Editing a nanobody against an Enterococcus LexA domain protein

The target was a LexA repressor DNA-binding domain-containing protein from Enterococcus.

Target sequence: METITLKQKEILKFIVCFIKKEQWAPTYKEIGIGVGIKAKSAIYVHMNQIESKGFIEREHRSSRAIRITEKGRIYLEEKW

Starting nanobody, numbered sequentially like the target: EVQLVESGGGLVQAGGSLRLSCVASGISVSGRSFAWYRQPPGNERDWVATIMGSRIYYADSVKGRFTVSRDNAKNTLYLQMNSLEPEDTATYYCWDTSRQIWGQGTLVTVSS

Folding the sequences together gives this model.
Amino acid sequence: METITLKQKEILKFIVCFIKKEQWAPTYKEIGIGVGIKAKSAIYVHMNQIESKGFIEREHRSSRAIRITEKGRIYLEEKW
Amino acid sequence: EVQLVESGGGLVQAGGSLRLSCVASGISVSGRSFAWYRQPPGNERDWVATIMGSRIYYADSVKGRFTVSRDNAKNTLYLQMNSLEPEDTATYYCWDTSRQIWGQGTLVTVSS
């Protein structure tokens, strides 16, 4: 079972809910406001780690180009 | 100085409702971003909802049951919790996401 930090799980949950409500992905700024991360560099590190573990896919340098993978959706739905 | 004070927690039976308040001082709640979190006893904290200006986002586990609102005149955020389940038992916190300031929390206990 691959794991991410508690903050990264919060980020993933926020992204899923944002997309469901808005029908497009949040920007990094919107993610930071949503889960309380002020520094852009910290958001970038978290997003790199979440992507490296296969929970999201991104198109670099494009706002709103984040999508949740099937692995990411399953991870959020697992009992823990 | 900026403070957030939660209140309204208590003991309630499953299926019941509670309304939590988060009163801000030293900062206006108008137009700002705040989040509600909860920490079940002996477990990690969990994100509940975020209000970003006029947009509100809910965790799937509470969507349809919980409602966030703000009352600018009273400088207060609310979390209306309906159809409570024992799994909602937790200490609930409000958080100013931009200043990263937590309240002290209010305990909600849902009995079956």
């Amino acid at each position: 079972m691959e794991t991410i930090t508690l903050k990264q799980k919060e980020i993933l949950k926020f992204i899923v809910c944002f997309i469901k409500k808005e029908q497009w992905a949040p920007t990094y700024k919107e993610i930071g406001i949503g889960v309380g991360i002020k520094a852009k560099s910290a958001i970038y590190v978290h997003m790199n780690q979440i992507e490296s573990k296969g929970f999201i896919e991104r198109e670099h340098r494009s706002s709103r180009a984040i999508r949740i993978t099937e692995k990411g959706r399953i991870y959020l739905e697992e009992k823990w | 100085e900026v403070q957030l004070v939660e209140s309204g927690g208590g003991l309630v039976q499953a299926g019941g409702s509670l309304r939590l308040s988060c009163v801000a001082s030293g900062i206006s709640v108008s137009g700002r971003s705040f989040a509600w979190y909860r920490q079940p006893p002996g477990n990690e904290r969990d994100w509940v909802a975020t209000i970003m200006g006029s947009r509100i986002y809910y965790a799937d586990s509470v969507k349809g049951r919980f409602t966030v609102s703000r009352d600018n005149a009273k400088n207060t955020l609310y979390l209306q919790m309906n159809s409570l389940e024992p799994e909602d038992t937790a200490t609930y916190y409000c958080w100013d996401t931009s200043r990263q300031i937590w309240g002290q929390g209010t305990l909600v206990t849902v009995s079956s």

Every structure here was a computed model, and every binding outcome was a prediction from such models rather than a measurement.

The first variant changed R to S at position 55, in the binder's CDR2, where arginine formed a salt bridge with target E30. Predicted binding was essentially unchanged, and the starting design was retained. Serine only grazed target K21 and E22, while binder Y57 gained contact with target C17. The salt bridge seemed dispensable here, perhaps because water competes well for exposed charges.

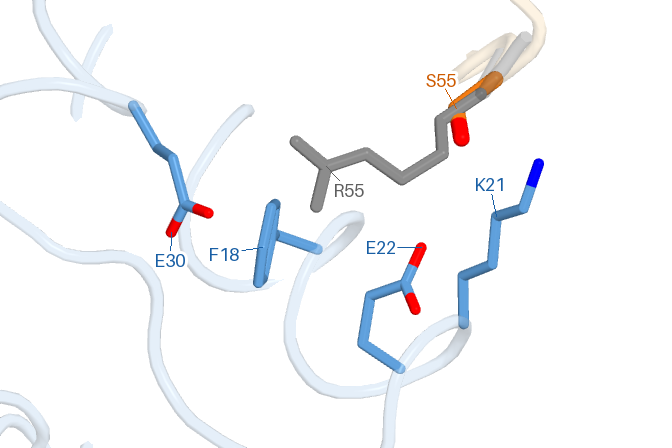
R to S at position 55 near target F18, K21, E22 and E30, with the old side chain gray, the new one orange and the target blue. Only one of the repeated predictions is pictured each time, with dashes for its possible hydrogen bonds; the description keeps to bonds found in a majority of the models.

The next variant combined Y to E at position 57 with T to N at position 97. In CDR2, Y57 lay against target F14, F18, K21 and E22 and hydrogen-bonded to E22. In CDR3, T97 touched target I33 and G36 and hydrogen-bonded to the I33 backbone. Predicted affinity was lower, and the pair was dropped. No reliable binding arrangement emerged. Replacing a ring with a negative charge near E22 was a plausible cause, although either edit could have been responsible.

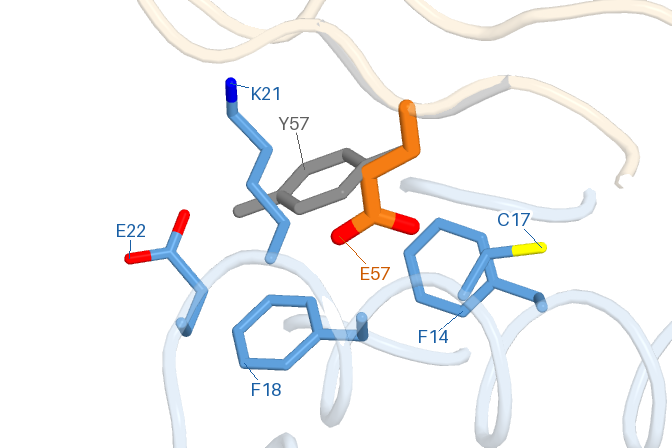
Y to E at position 57, overlaid on the earlier pose, with target F14, C17, F18, K21 and E22.

S to P at position 33, in CDR1, came with I to L at position 56, in CDR2. The serine had only brushed target I33, and the isoleucine target K21. This variant was inferior to the starting design by the score and was discarded. Its placement was uncertain, and such faint original contacts did not explain the loss.

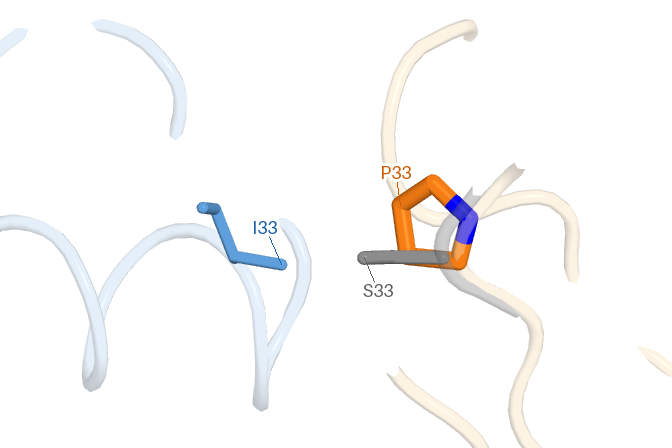
S to P at position 33, beside target I33.

S to I at position 33 was then tried alone, again replacing the serine that skimmed target I33. Predicted binding was reduced, so serine stayed. The model settled on no dependable pose, but the result suggested that a nearby hydrophobic target residue does not guarantee a suitable place for a branched hydrocarbon.

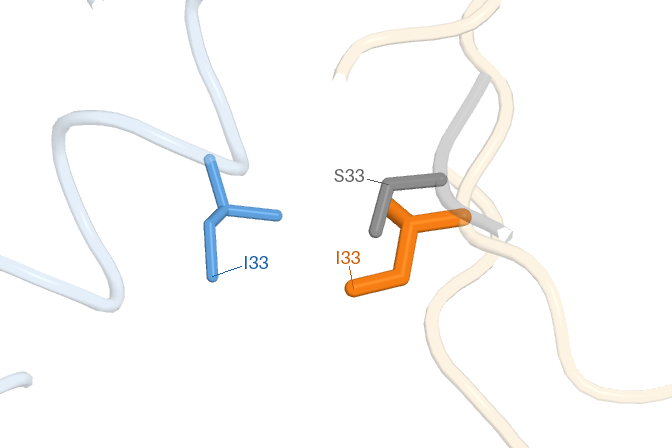
S to I at position 33, beside target I33.

Another single edit changed T to I at position 50, in CDR2. Threonine rested on target G34 and hydrogen-bonded to its backbone. Predicted affinity was much higher, and this became the best design so far. Isoleucine gave up the hydrogen bond but packed against both F14 and G34. Binder M52 also reached G34, and framework W47 gained hydrogen bonds with the backbone of target E10 and, through its own backbone, with K13. Glycine leaves room beside the F14 ring, and filling it with a nonpolar group probably seated the binder more closely.

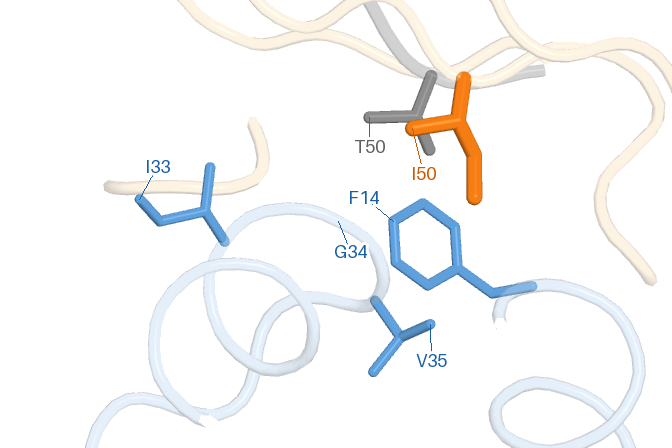
T to I at position 50, with target F14, I33, G34 and V35.

On that background, Y to V at position 58 accompanied S to Q at position 98. Y58, in CDR2, lightly touched target C17, while the backbone of S98, in CDR3, hydrogen-bonded to target K38. The pair was predicted to be advantageous, and both edits joined I50 in the best design so far. V58 and Q98 only grazed those same partners, but binder S33 gained a hydrogen bond to the target I33 backbone. The benefit may have been indirect and could not be assigned to either edit.

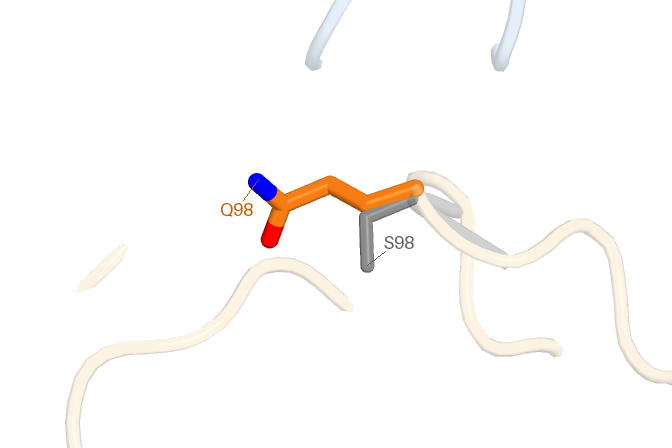
S to Q at position 98, with no target residue close enough to be drawn.

Next came A to I at position 59, in CDR2, and Q to E at position 98. Alanine had marginal contact with target K13 and C17, as did glutamine with K38. The edits were predicted to be tolerated, without a clear gain, and were not carried forward. I59 reached target W80, and binder D46 packed against K13. E98 only brushed target I33 and K38, forming no salt bridge. The added contacts apparently brought little net benefit.

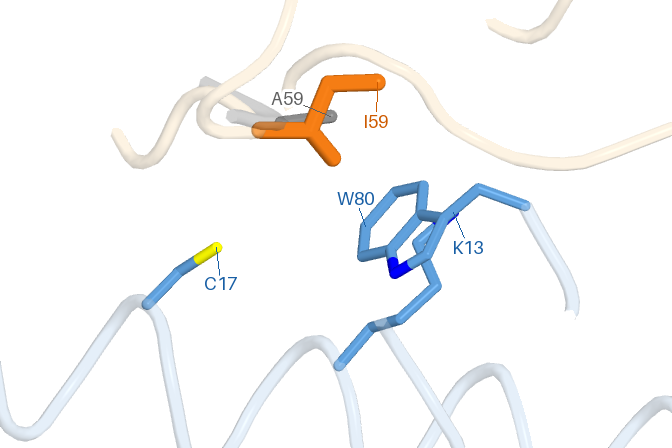
A to I at position 59, with target K13, C17 and W80.

R to H at position 55 was paired with A to Y at position 59, replacing the partner of target E30 and the alanine near target K13 and C17. The variant was far inferior by the score and was set aside. No convincing complex was modeled. Serine at 55 and isoleucine at 59 had been accepted, so a rigid ring may have fitted poorly at either site.

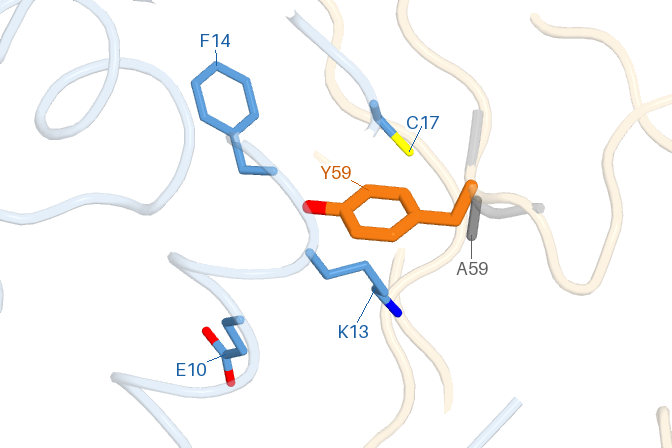
A to Y at position 59, overlaid on the earlier pose, with target E10, K13, F14 and C17.

Another variant joined I to T at position 50 with R to Y at position 55. I50 had packed against target F14 and G34, and R55 had paired with target E30. Predicted binding was sharply reduced, and neither edit was kept. The pose was unreliable. Undoing the earlier gain at 50 probably contributed, which left the tyrosine's own effect unknown.

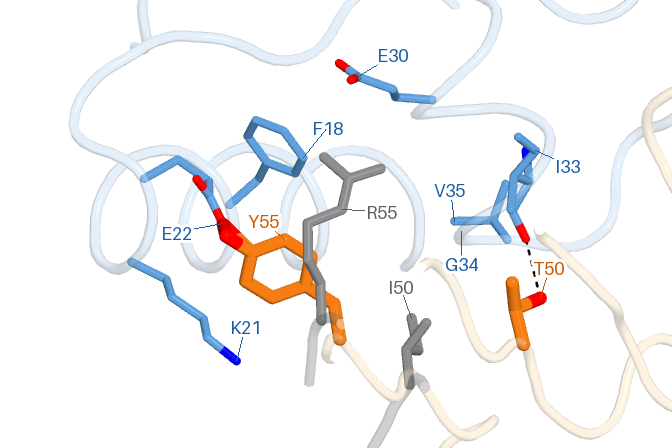
R to Y at position 55 and I to T at position 50, with target F18, K21, E22, E30 and I33 to V35.

S to G at position 33 altered the serine that now hydrogen-bonded to the target I33 backbone. The edit was predicted to be highly damaging and was rejected. The binder could not be placed with confidence. Since both smaller and larger replacements had fared poorly, bulk alone was an unlikely explanation. Serine's hydroxyl, or the loop shape it supported, probably mattered.

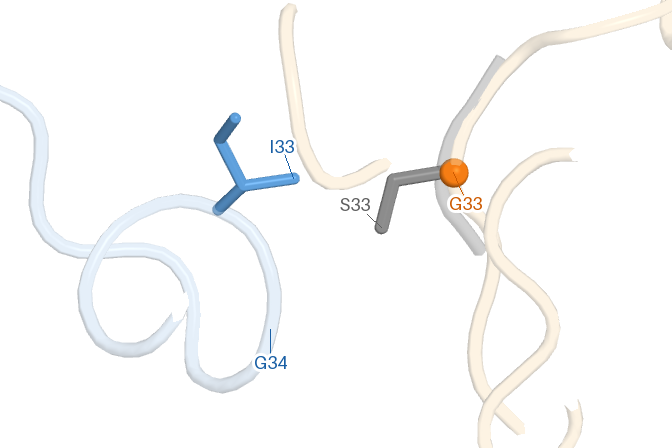
S to G at position 33, overlaid on the earlier pose, with target I33 and G34.

S to F at position 33 was combined with Y to E at position 57. Serine supplied its bond to the target I33 backbone, while tyrosine covered target F14, C17, F18, K21 and E22 and hydrogen-bonded to E22. Predicted affinity was far lower, and the pair was discarded. No trustworthy pose resulted. Losing either the serine hydroxyl or the broad aromatic contact could have accounted for this.

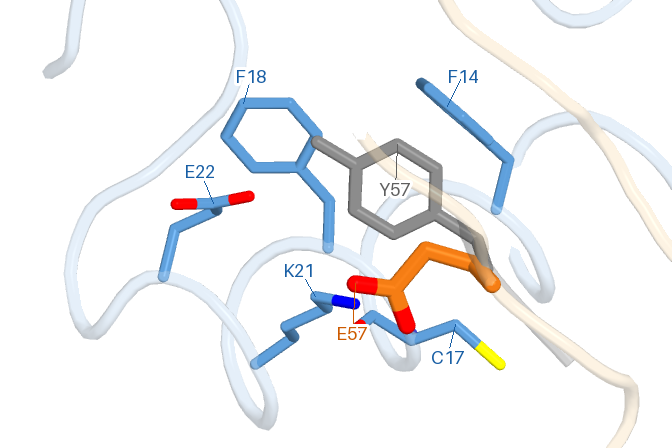
Y to E at position 57, overlaid on the earlier pose, with target F14, C17, F18, K21 and E22.

R to K at position 55 came with I to Q at position 56. Arginine paired with target E30, and the isoleucine's backbone hydrogen-bonded to target K21. These edits were predicted to destabilize the complex greatly and were dropped. The binding arrangement was uncertain. Lysine keeps the positive charge and glutamine keeps the backbone groups, so the contacts offered no clear explanation.

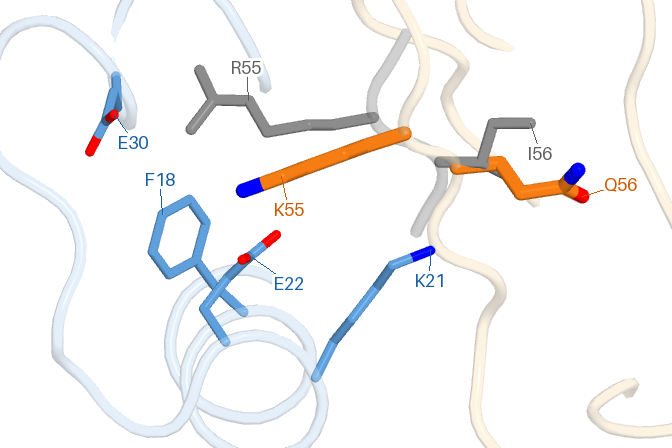
R to K at position 55 and I to Q at position 56, overlaid on the earlier pose, with target F18, K21, E22 and E30.

I to T at position 50 was next coupled with Q to D at position 100, in CDR3. I50 sat against target F14 and G34, while Q100 hydrogen-bonded to the target G36 backbone and lay along K38. The variant ranked far below the best design so far in predicted binding and was not kept. Threonine regained its bond to G34 but lost F14, D100 made no persistent contact, and binder W47 lost its hold on target E10. Weaker packing and aspartate's shorter reach may both have contributed.

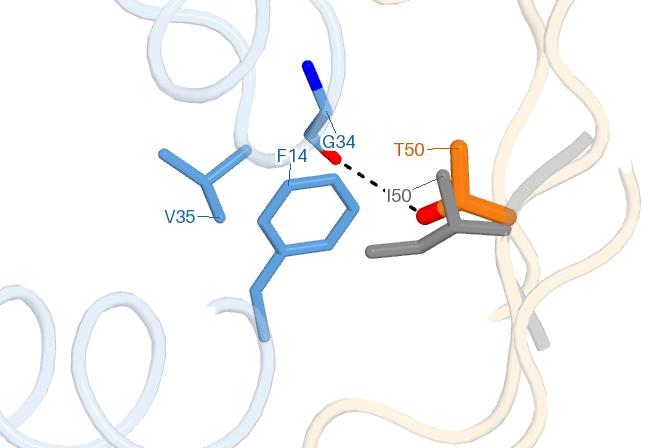
I to T at position 50, with target F14, G34 and V35.

I to S at position 50 accompanied W to L at position 95, in CDR3. The isoleucine contacted target F14 and G34, and the tryptophan covered target V35 and G36. Predicted binding was greatly reduced, and both edits were dropped. Serine bonded to the G34 backbone but missed F14, and leucine only skimmed V35 and G36. Binder Y37 gained a bond to the V35 backbone and T97 touched G36, but binder S33 and W47 lost hydrogen bonds. The new contacts apparently could not make up for two smaller side chains.

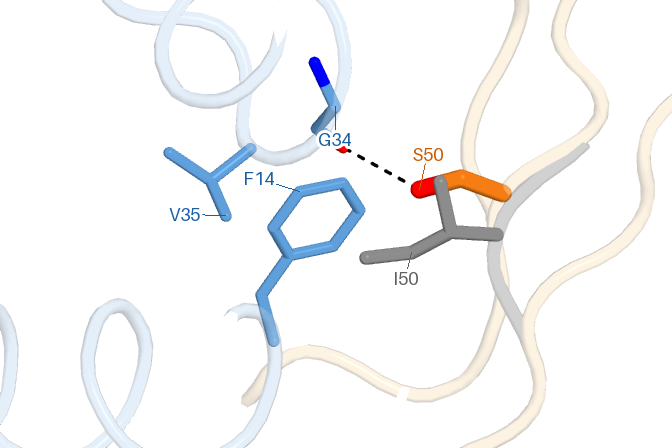
I to S at position 50, with target F14, G34 and V35.

I to H at position 50, on its own, replaced the side chain nestled against target F14 and G34. This was predicted to be severely damaging, so isoleucine remained. No credible pose was obtained. Histidine is polar, like threonine and serine, which supported the inference that this site favored nonpolar packing. Its ring may also have fitted badly.

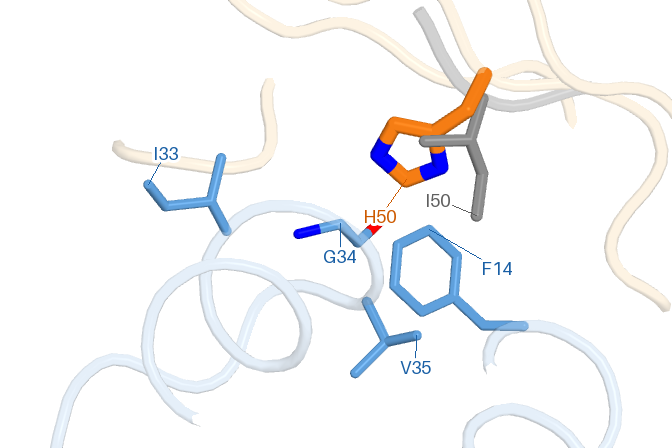
I to H at position 50, overlaid on the earlier pose, with target F14, I33, G34 and V35.

R to N at position 55 was tried with Y to I at position 57. Both originals made polar contacts, with target E30 and E22 respectively, and tyrosine also spread across target F14, C17, F18 and K21. By the score the variant was much inferior, and it was rejected. Its pose was unresolved. Isoleucine lacks tyrosine's flat face and hydroxyl, so hydrophobicity alone may not have sufficed, though asparagine could have shared the blame.

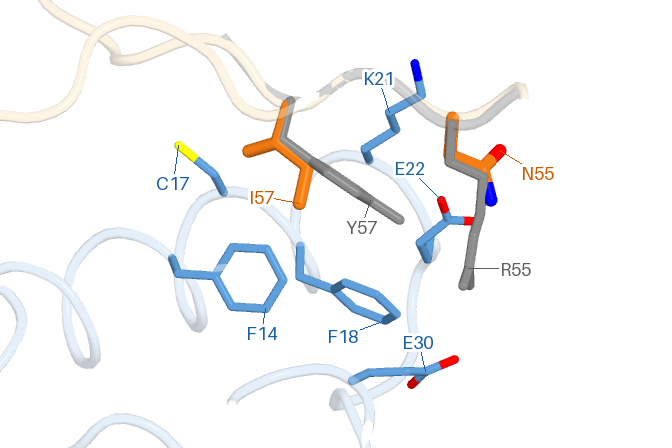
Y to I at position 57 and R to N at position 55, overlaid on the earlier pose, with target F14, C17, F18, K21, E22 and E30.

T to V at position 97 changed the residue that hydrogen-bonded to the target I33 backbone. Predicted affinity was much lower, and threonine stayed. The model gave no dependable placement. Valine has nearly the same shape but a methyl in place of the hydroxyl, which pointed to that hydrogen bond as important. The earlier asparagine, though polar, may have offered unsuitable geometry.

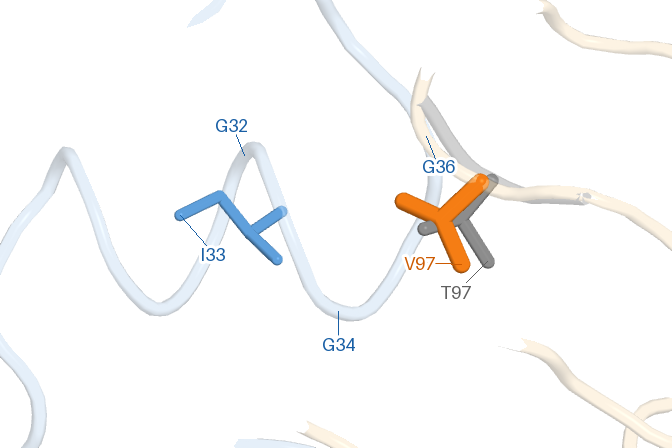
T to V at position 97, overlaid on the earlier pose, with target G32, I33, G34 and G36.

W to F at position 95 was combined with Q to Y at position 98. Tryptophan lay over target V35 and G36, while glutamine grazed target K38. The pair was predicted to destabilize the complex strongly and was discarded. No firm pose emerged. Phenylalanine, like leucine, may have covered too little surface, but the effect of Y98 could not be separated out.

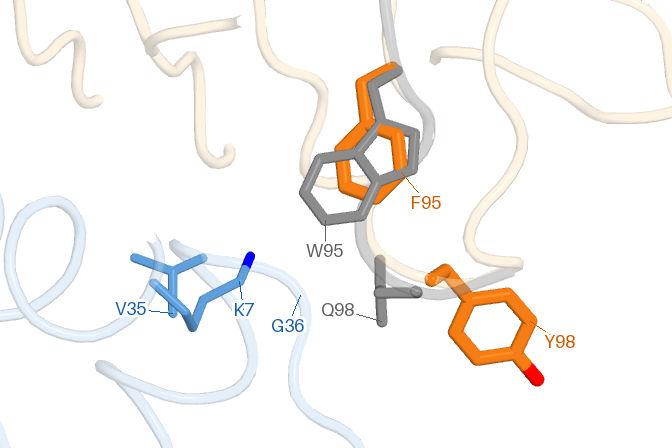
Q to Y at position 98 and W to F at position 95, with target K7, V35 and G36.

The best design overall carried T to I at position 50, Y to V at position 58 and S to Q at position 98. Its predicted binding was greatly improved over the start, although its modeled interface was only moderately confident.

Final sequence: EVQLVESGGGLVQAGGSLRLSCVASGISVSGRSFAWYRQPPGNERDWVAIIMGSRIYVADSVKGRFTVSRDNAKNTLYLQMNSLEPEDTATYYCWDTQRQIWGQGTLVTVSS

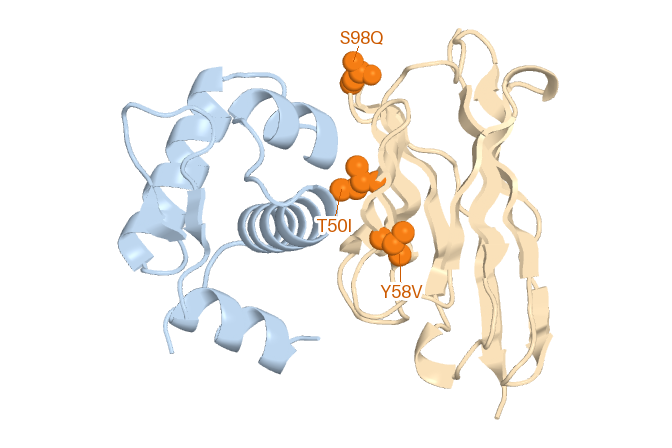
The whole final complex, with the target pale blue, the binder pale orange and the side chains that differ from the start as orange spheres.

The predictions favored a binder with a nonpolar, branched side chain at position 50, against target F14 and G34, and small hydroxyl-bearing residues, S33 and T97, at the target I33 backbone. Single edits supported these preferences. Paired edits suggested, less firmly, keeping the large aromatics Y57, on the target's F14 to E22 stretch, and W95, on V35 and G36, along with Q100 at the G36 backbone. Binder Y37, W47 and M52 and the salt bridges from D46 and D60 to target K13 and K20 also carried the modeled interface but were never edited.

Positions 55, 59 and 98 allowed some variation, though not reliably. The predictions argued against polar residues at 50, removing the hydroxyl at 33 or 97, and probably shrinking the rings at 57 or 95. They favored nonpolar packing around target F14, with well-placed hydrogen bonds to the target backbone nearby.